Designing a nanobody against a putative uroporphyrin-III C-methyltransferase

Target, a putative uroporphyrin-III C-methyltransferase from Gammaproteobacteria: MIVCKRVYEDKDGYNEGYRVLVDKLWPRGVKKADFHYDEWNKAVAPSTELRKWFHETEDFAEFTQRYNKELEASPENWQSLLAIAKEKSLVLLYSGKDEQHNNAVVLKNFLEHRLSEIK

Starting nanobody, numbered sequentially along its chain: QVQLVESGGGLVQAGGSLRLSCAASGFTFSKNNLHWYRQAPGKEREWVAAIIASGDDTHYADSVKGRFTISRDNAKNTVYLQMNSLKPEDTAVYYCNVQITDDDVDNYSYWGQGTQVTVSA

Computed backbone of the complex, before any changes:
């Protein structure tokens, strides 16, 4: 099971999932010593260029297409996450305030599609 | 400066075993997740195994699960890949990899130079 959790709304961080931060930048105002995570995977995050473009345009459909292409180009960045998701819950942590239109949601759907293709 | 140096590769017959080593320096070894990847000629690099800094959690690609074991020795700053029941399809250059989690700088996935493993039928 893959879930997205906003860092600032993660009150139940005790669950046994594998917790991975998928943003390029560390969340503002969060000390690493105070935050439970198993991995900070900056490489799987959208490129800086794509992130800035999305901030300006707010075109989530086009962002989704471009981010999927970035993911497809670099499978080495997410293959371990896919394998972990088969064994335990994968928690994709992100800091952005739009909980419906963000990089973690796109990545979740990408990984779920890849899981469904393994047959 | 981060350095990863793989060793232990070679030629082995199918069904045989090899143990790969990766000597690491330039970062806090015990606080970072370590990975093995491999790349066969003409193919994409693929992830093989990971060992997580906290605890002894290990994870494997389906193609190697049950045959390969990743481990680490924090006193020697070394990660290992024990490869048993080797098959010809395991033939590849094997790479050690780390992503530095305590670094505030952008991109810190580091790779070794690789060690060749060749499994003959």
């Amino acid at each position: 099971m893959i879930v997205c959790k906003r860092v600032y709304e993660d009150k139940d961080g005790y669950n046994e999932g594998y917790r991975v931060l998928v943003d390029k930048l560390w969340p503002r105002g969060v000390k690493k010593a105070d935050f439970h995570y198993d991995e900070w995977n900056k490489a799987v995050a959208p490129s800086t260029e794509l992130r800035k473009w999305f901030h300006e345009t707010e075109d989530f459909a086009e962002f989704t297409q471009r981010y999927n292409k970035e993911l497809e180009a670099s499978p080495e960045n997410w293959q371990s996450l896919l394998a972990i998701a088969k064994e335990k819950s994968l928690v994709l942590l992100y800091s952005g305030k739009d909980e419906q239109h963000n990089n973690a949601v796109v990545l979740k759907n990408f990984l779920e599609h890849r899981l469904s293709e393994i047959k | 400066q981060v350095q990863l140096v793989e060793s232990g590769g070679g030629l082995v017959q199918a069904g045989g075993s090899l143990r790969l080593s990766c000597a690491a320096s330039g970062f806090t070894f015990s606080k970072n997740n370590l990975h093995w990847y491999r790349q066969a000629p003409g193919k994409e690099r693929e992830w093989v195994a990971a060992i997580i800094a906290s605890g002894d959690d290990t994870h494997y690609a389906d193609s190697v699960k049950g045959r390969f074991t990743i481990s680490r020795d924090n006193a020697k700053n070394t990660v290992y890949l024990q490869m048993n029941s080797l098959k010809p399809e395991d033939t590849a250059v094997y790479y050690c990899n780390v992503q530095i989690t305590d670094d505030d700088v952008d991109n810190y996935s580091y790779w070794g130079q690789g060690t060749q493993v060749t499994v003959s039928a």

All structures and binding effects here are computed predictions, not measurements.

1. T101D, in CDR3, was predicted to boost binding greatly and gave the first new incumbent. Thr101 had only grazed the target's Lys32 and Trp40. Aspartate formed a salt bridge and a backbone hydrogen bond with Lys32, and hydrogen-bonded to target Tyr37. Pairing a carboxylate with these donors probably anchored the loop, whose Gln99 and Ile100 also gained hydrogen bonds.

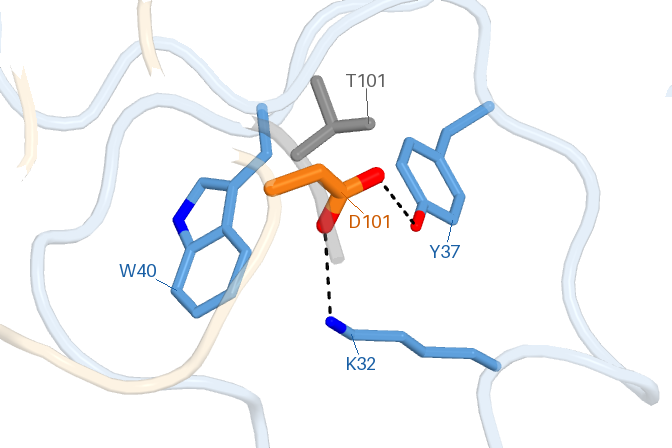
T101D beside target Lys32, Tyr37 and Trp40, with the old side chain gray, the new one orange and target residues blue. Throughout, dashed lines are the polar contacts of just the one model drawn; only those that persist from model to model count as bonds in the text.

2. S54K, in CDR2, ranked worse than the incumbent. Like the serine, lysine only skimmed target Asp38, forming no salt bridge. The nanobody's Asn33, Gln99 and Asp101 each lost a hydrogen bond, which may explain the decline.

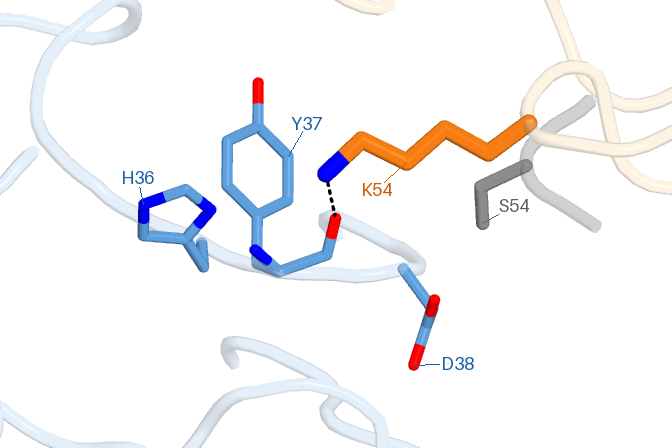
S54K near target His36, Tyr37 and Asp38.

3. With I52F/D101N/D103E, the design ranked far worse. Previously, Ile52 had rested against target Tyr18, Asp101 had paired with target Lys32, and Asp103 had made only light contact. The new complex could not be modelled reliably, so crowding at position 52 and lost charge at 101 are only possible causes.

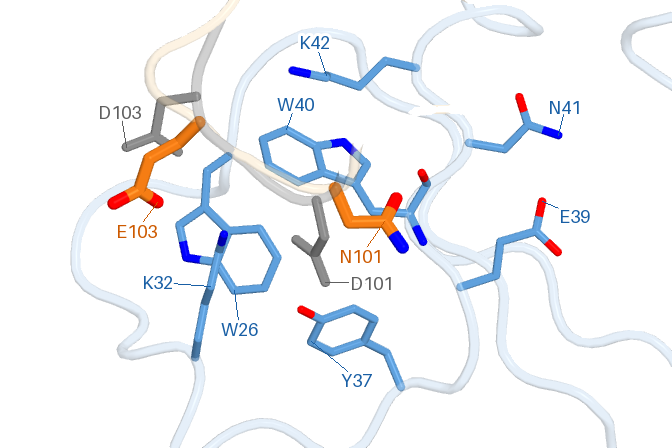
D101N/D103E among target residues including Lys32, Tyr37 and Trp40.

4. S54Y/I100H/Y108H made the modelled interaction much weaker. Tyr108 had lain against target Lys24, Lys42 and Ala43, and the Ile100 backbone had hydrogen-bonded to Lys42. None of the new residues held a steady contact, and further CDR3 hydrogen bonds disappeared, suggesting a loosened loop.

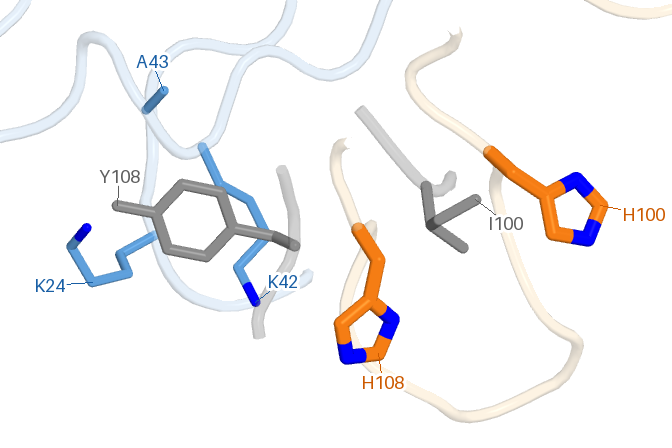
I100H/Y108H with target Lys24, Lys42 and Ala43.

5. D104E was predicted to diminish binding. Although glutamate kept the charge, the backbone hydrogen bond from position 104 to target Lys42 vanished, as did bonds from the nanobody's Gln99 and Ile100. The extra methylene may have disturbed the loop's fit.

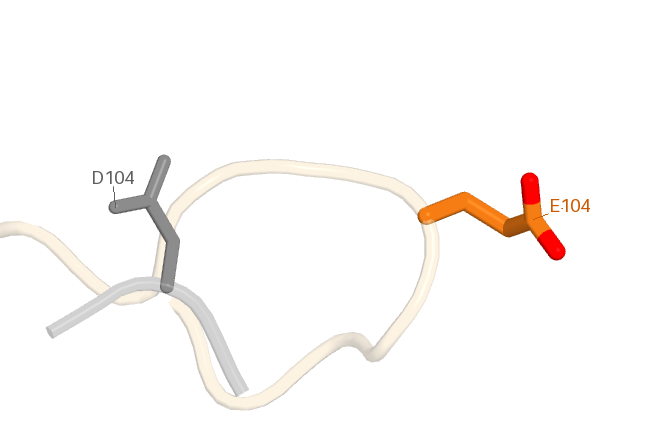
D104E, with the old nanobody laid onto the new pose.

6. G55D/V105G/N107S ranked better and became the incumbent. Asp55 formed a salt bridge with target Lys88 and Ser107 settled against target Trp40, both from previously unengaged positions, while Gly105 gave up the valine's contact with target Lys24. The pose shifted, and framework Arg45 paired with target Glu76 as the nanobody's Tyr37 left it. No single mutation can be credited.

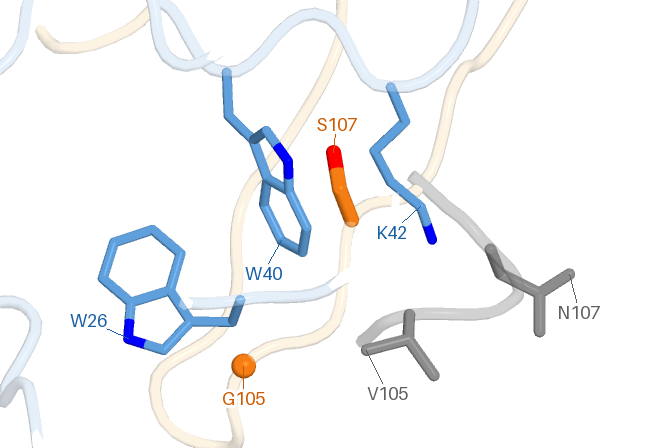
V105G/N107S near target Trp26, Trp40 and Lys42, with the old nanobody laid onto the new pose.

7. S54G left the ranking essentially unchanged and was not retained. It removed the serine's hydrogen bond to target Asp38, and neighbouring Asp55 lost its salt bridge to target Lys88. Neither contact appeared essential in this background.

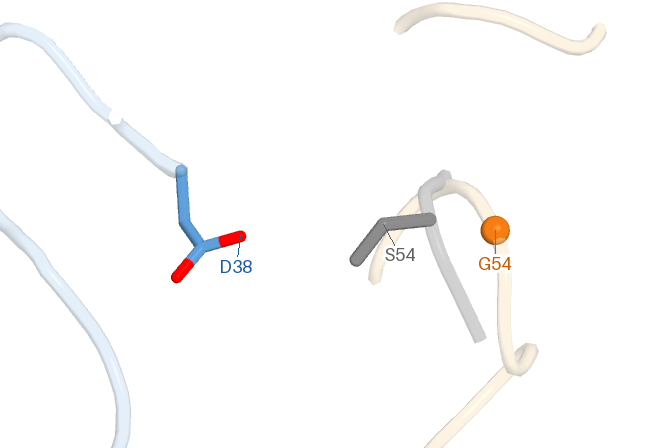
S54G beside target Asp38.

8. The modelled interaction got weaker with L34M/Q99I/D102S. Isoleucine could not reproduce the hydrogen bond from Gln99 to the backbone of target Trp40. Ser102 gained a backbone hydrogen bond to target Lys32, and position 34 stayed out of contact. A branched, nonpolar residue at 99 may fit poorly, but its effect was not isolated.

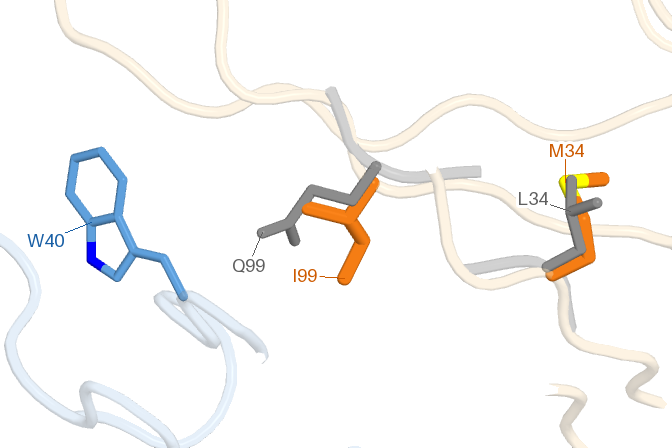
L34M/Q99I with target Trp40.

9. I52W/H59Y/Q99S ranked far worse. It altered three interface residues, including His59, which had leaned on target Ile84 and hydrogen-bonded to target Glu87. Larger rings at 52 and 59 might have crowded the surface, but no dependable pose emerged to show this.

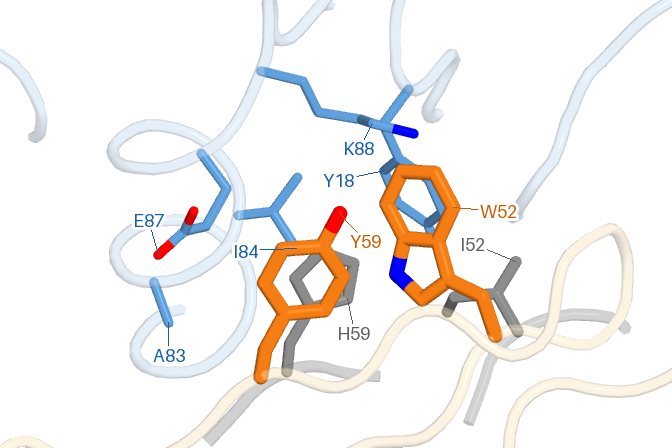
I52W/H59Y near target Tyr18, Ala83, Ile84, Glu87 and Lys88.

10. S54K/D102S/D106Y was predicted to boost binding and replaced the incumbent. Lys54 exchanged the serine's hydrogen bond for a salt bridge with target Asp38, while positions 102 and 106 remained in glancing contact. Lysine had made no such bridge in design 2, so the intervening shift in pose may have brought the charges together. The accompanying mutations may also have contributed.

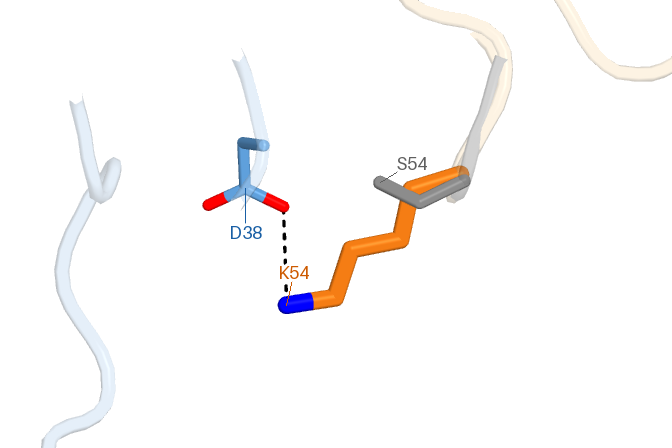
S54K beside target Asp38.

11. D101N/G105E/S107A weakened the modelled interaction. Glu105 gained a salt bridge to target Arg51 and a hydrogen bond to target Thr48, but position 101 let go of target Lys32 and Tyr37, and position 107 moved from target Trp40 to Ala43. As the pose shifted, the nanobody's Asn33 lost its hydrogen bonds. The new contacts apparently could not compensate.

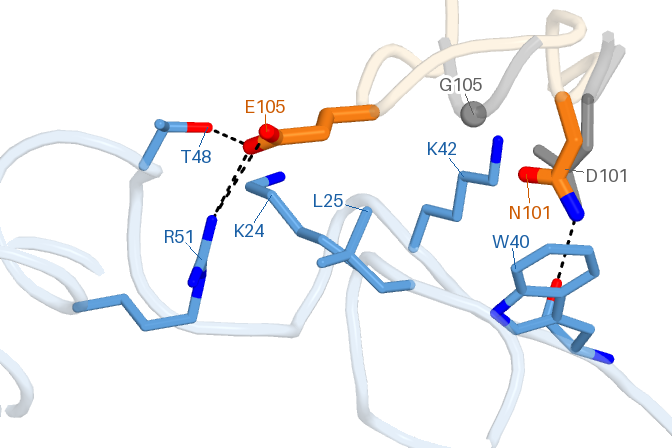
D101N/G105E near target Trp40, Lys42, Thr48 and Arg51, with the old nanobody laid onto the new pose.

12. K31I/K54R/D57S ranked about level with the incumbent, which stayed. Arg54 kept the bridge to target Asp38 and reached the backbone of target Gly17. Ser57 traded a salt bridge with target Lys88 for a hydrogen bond, while removing a negative charge near target Glu87, effects that may have cancelled. Position 31 remained unengaged.

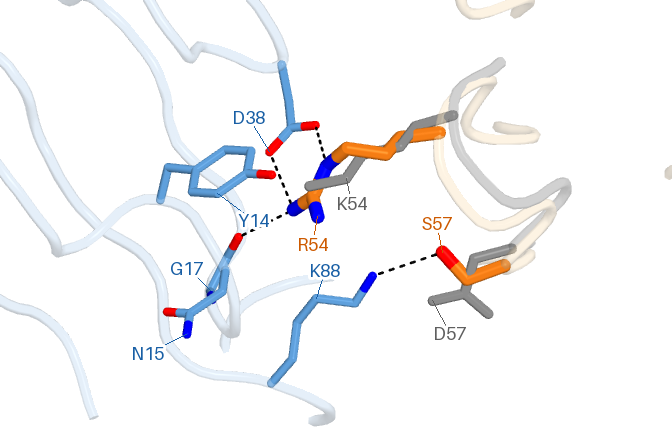
K54R/D57S with target residues including Gly17, Asp38 and Lys88.

13. Q99H/D101M/G105D was predicted to diminish binding sharply. Methionine lay against target Tyr37, Glu39 and Trp40 but lacked the hydrogen bonds of Asp101. His99 lost the bond to the target's Trp40 backbone, Asp105 made only faint contact, and framework Arg45 parted from target Glu76. Nonpolar packing seemed a poor substitute for the polar network.

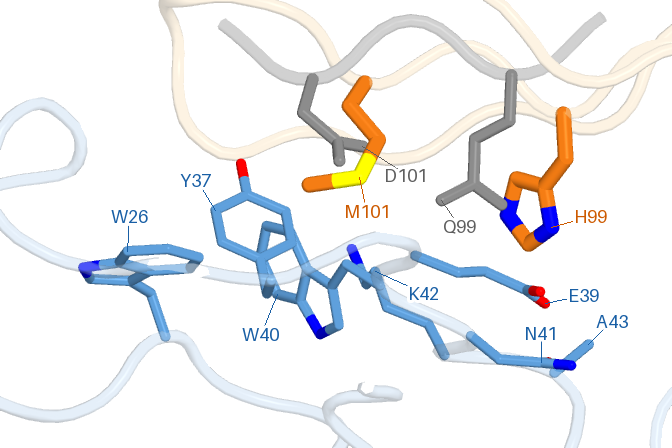
Q99H/D101M among target residues including Tyr37, Glu39, Trp40 and Lys42.

14. Q99N made the modelled interaction stronger and was carried forward. The shorter amide lost the hydrogen bond to the target's Trp40 backbone and found no lasting partner, while the nanobody's Ser107 gained contact with target Lys42. CDR3 may have settled more comfortably, though the contacts do not clearly explain the gain.

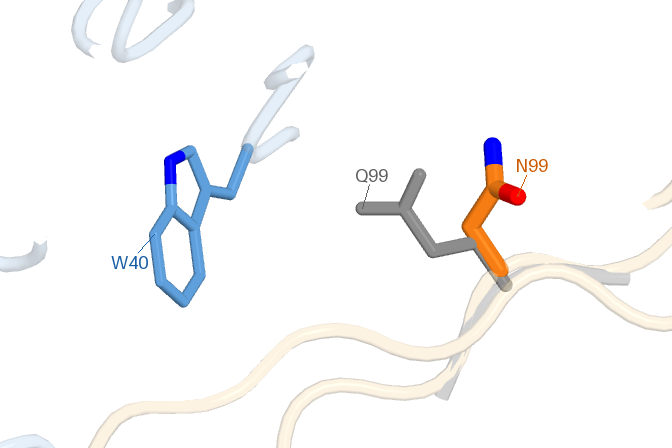
Q99N beside target Trp40.

15. Predicted binding was about the same with K54R/D57S/D104W, and the incumbent stood. As in design 12, Arg54 kept the bridge to target Asp38 and added a bond to target Gly17, while Ser57 held target Lys88 through a hydrogen bond instead of a salt bridge. Neither aspartate nor tryptophan at 104 engaged the target.

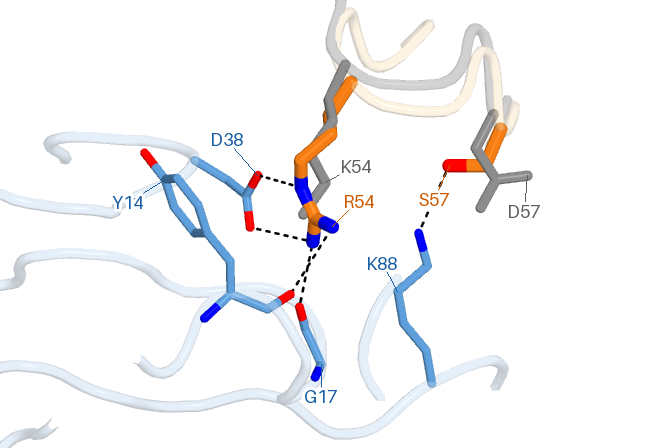
K54R/D57S near target Tyr14, Gly17, Asp38 and Lys88.

16. N33W/D55R/G105S ranked far worse. Asn33 had hydrogen-bonded to target Tyr18 and the Asp38 backbone, a role a bulky indole is unlikely to fill. D55R reversed a charge that had faced target Lys88. Both explanations remain tentative because the nanobody could not be placed with confidence.

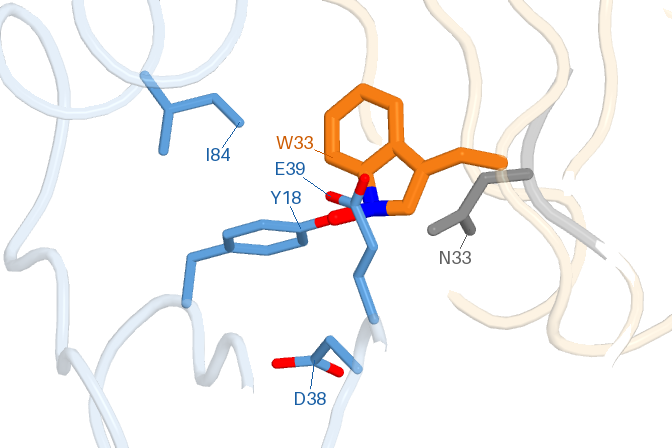
N33W with target Tyr18, Asp38, Glu39 and Ile84.

17. The modelled interaction became much weaker with K54S/D103I/S107G. Ser54 could not form the salt bridge to target Asp38, Gly107 kept little of the serine's packing against target Trp40 and Lys42, and Ile103 lost a slight contact with target Lys32. Framework Arg45 also lost its salt bridge. These losses probably added up.

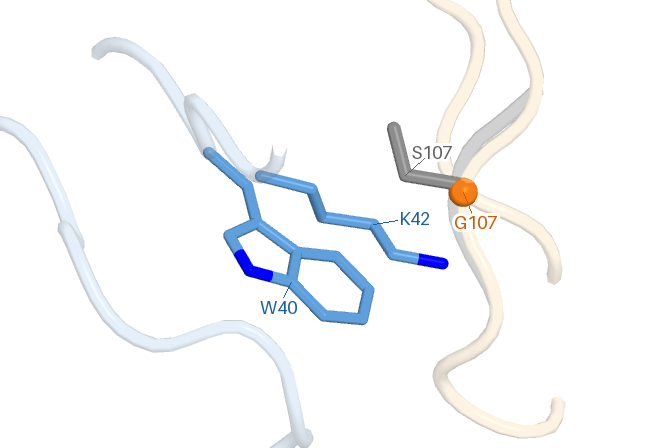
S107G beside target Trp40 and Lys42.

18. H35S/I52M/D103K was predicted to diminish binding greatly. Met52 preserved the contact with target Tyr18 and added target Ile84, while positions 35 and 103 lost only marginal contacts with target Ser80 and Lys32. These changes do not explain so large a decline, although repulsion between the new lysine and Lys32 is plausible.

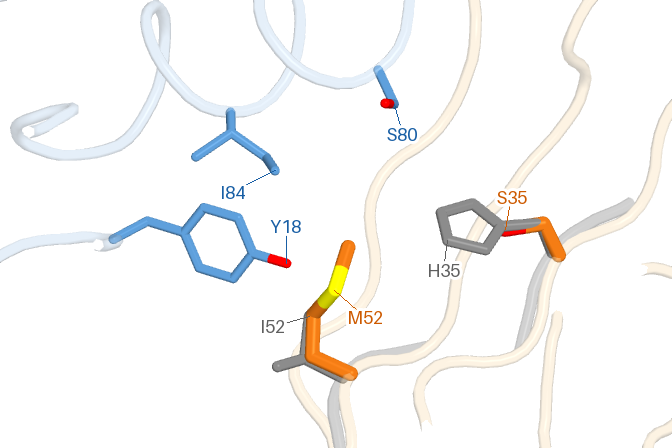
H35S/I52M near target Tyr18, Ser80 and Ile84.

Design 14 ranked best overall, far better than the starting nanobody, and carried S54K/G55D/Q99N/T101D/D102S/V105G/D106Y/N107S.

Its sequence: QVQLVESGGGLVQAGGSLRLSCAASGFTFSKNNLHWYRQAPGKEREWVAAIIAKDDDTHYADSVKGRFTISRDNAKNTVYLQMNSLKPEDTAVYYCNVNIDSDDGYSYSYWGQGTQVTVSA

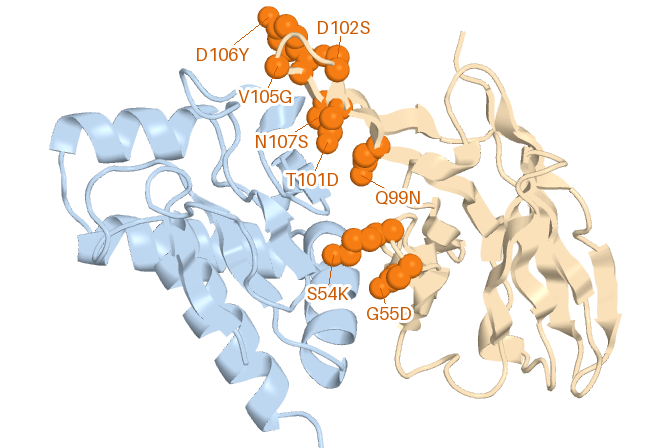
The final complex, with the target pale blue, the nanobody pale orange and side chains that differ from the start as orange spheres.

For this target, the predictions favor a largely polar binder with well-placed charges. In CDR3, the clearest preferences, each shown by a single mutation, are aspartate at 101, facing target Lys32 and Tyr37, and asparagine over glutamine at 99. Serine at 107 fits against target Trp40 and Lys42. In CDR2, lysine or arginine at 54 suits target Asp38 when the pose permits a salt bridge. Aspartates at 55 and 57 complement target Lys88, though each bridge appeared dispensable.

The favored interface also keeps a small amide at 33 and isoleucine at 52 against target Tyr18, and histidine at 59 against target Ile84 and Glu87. The framework supplies Trp47, lying across target Gln79, Ser80 and Ala83, along with Arg45, Asp62 and Lys65, paired with target Glu76, Lys86 and Glu87 respectively.

On the less certain evidence of combined mutations, the predictions disfavor larger aromatic residues at 33, 52 or 59, positive charge at 55 or 103, and replacement of Asp101, Ser107 or Tyr108.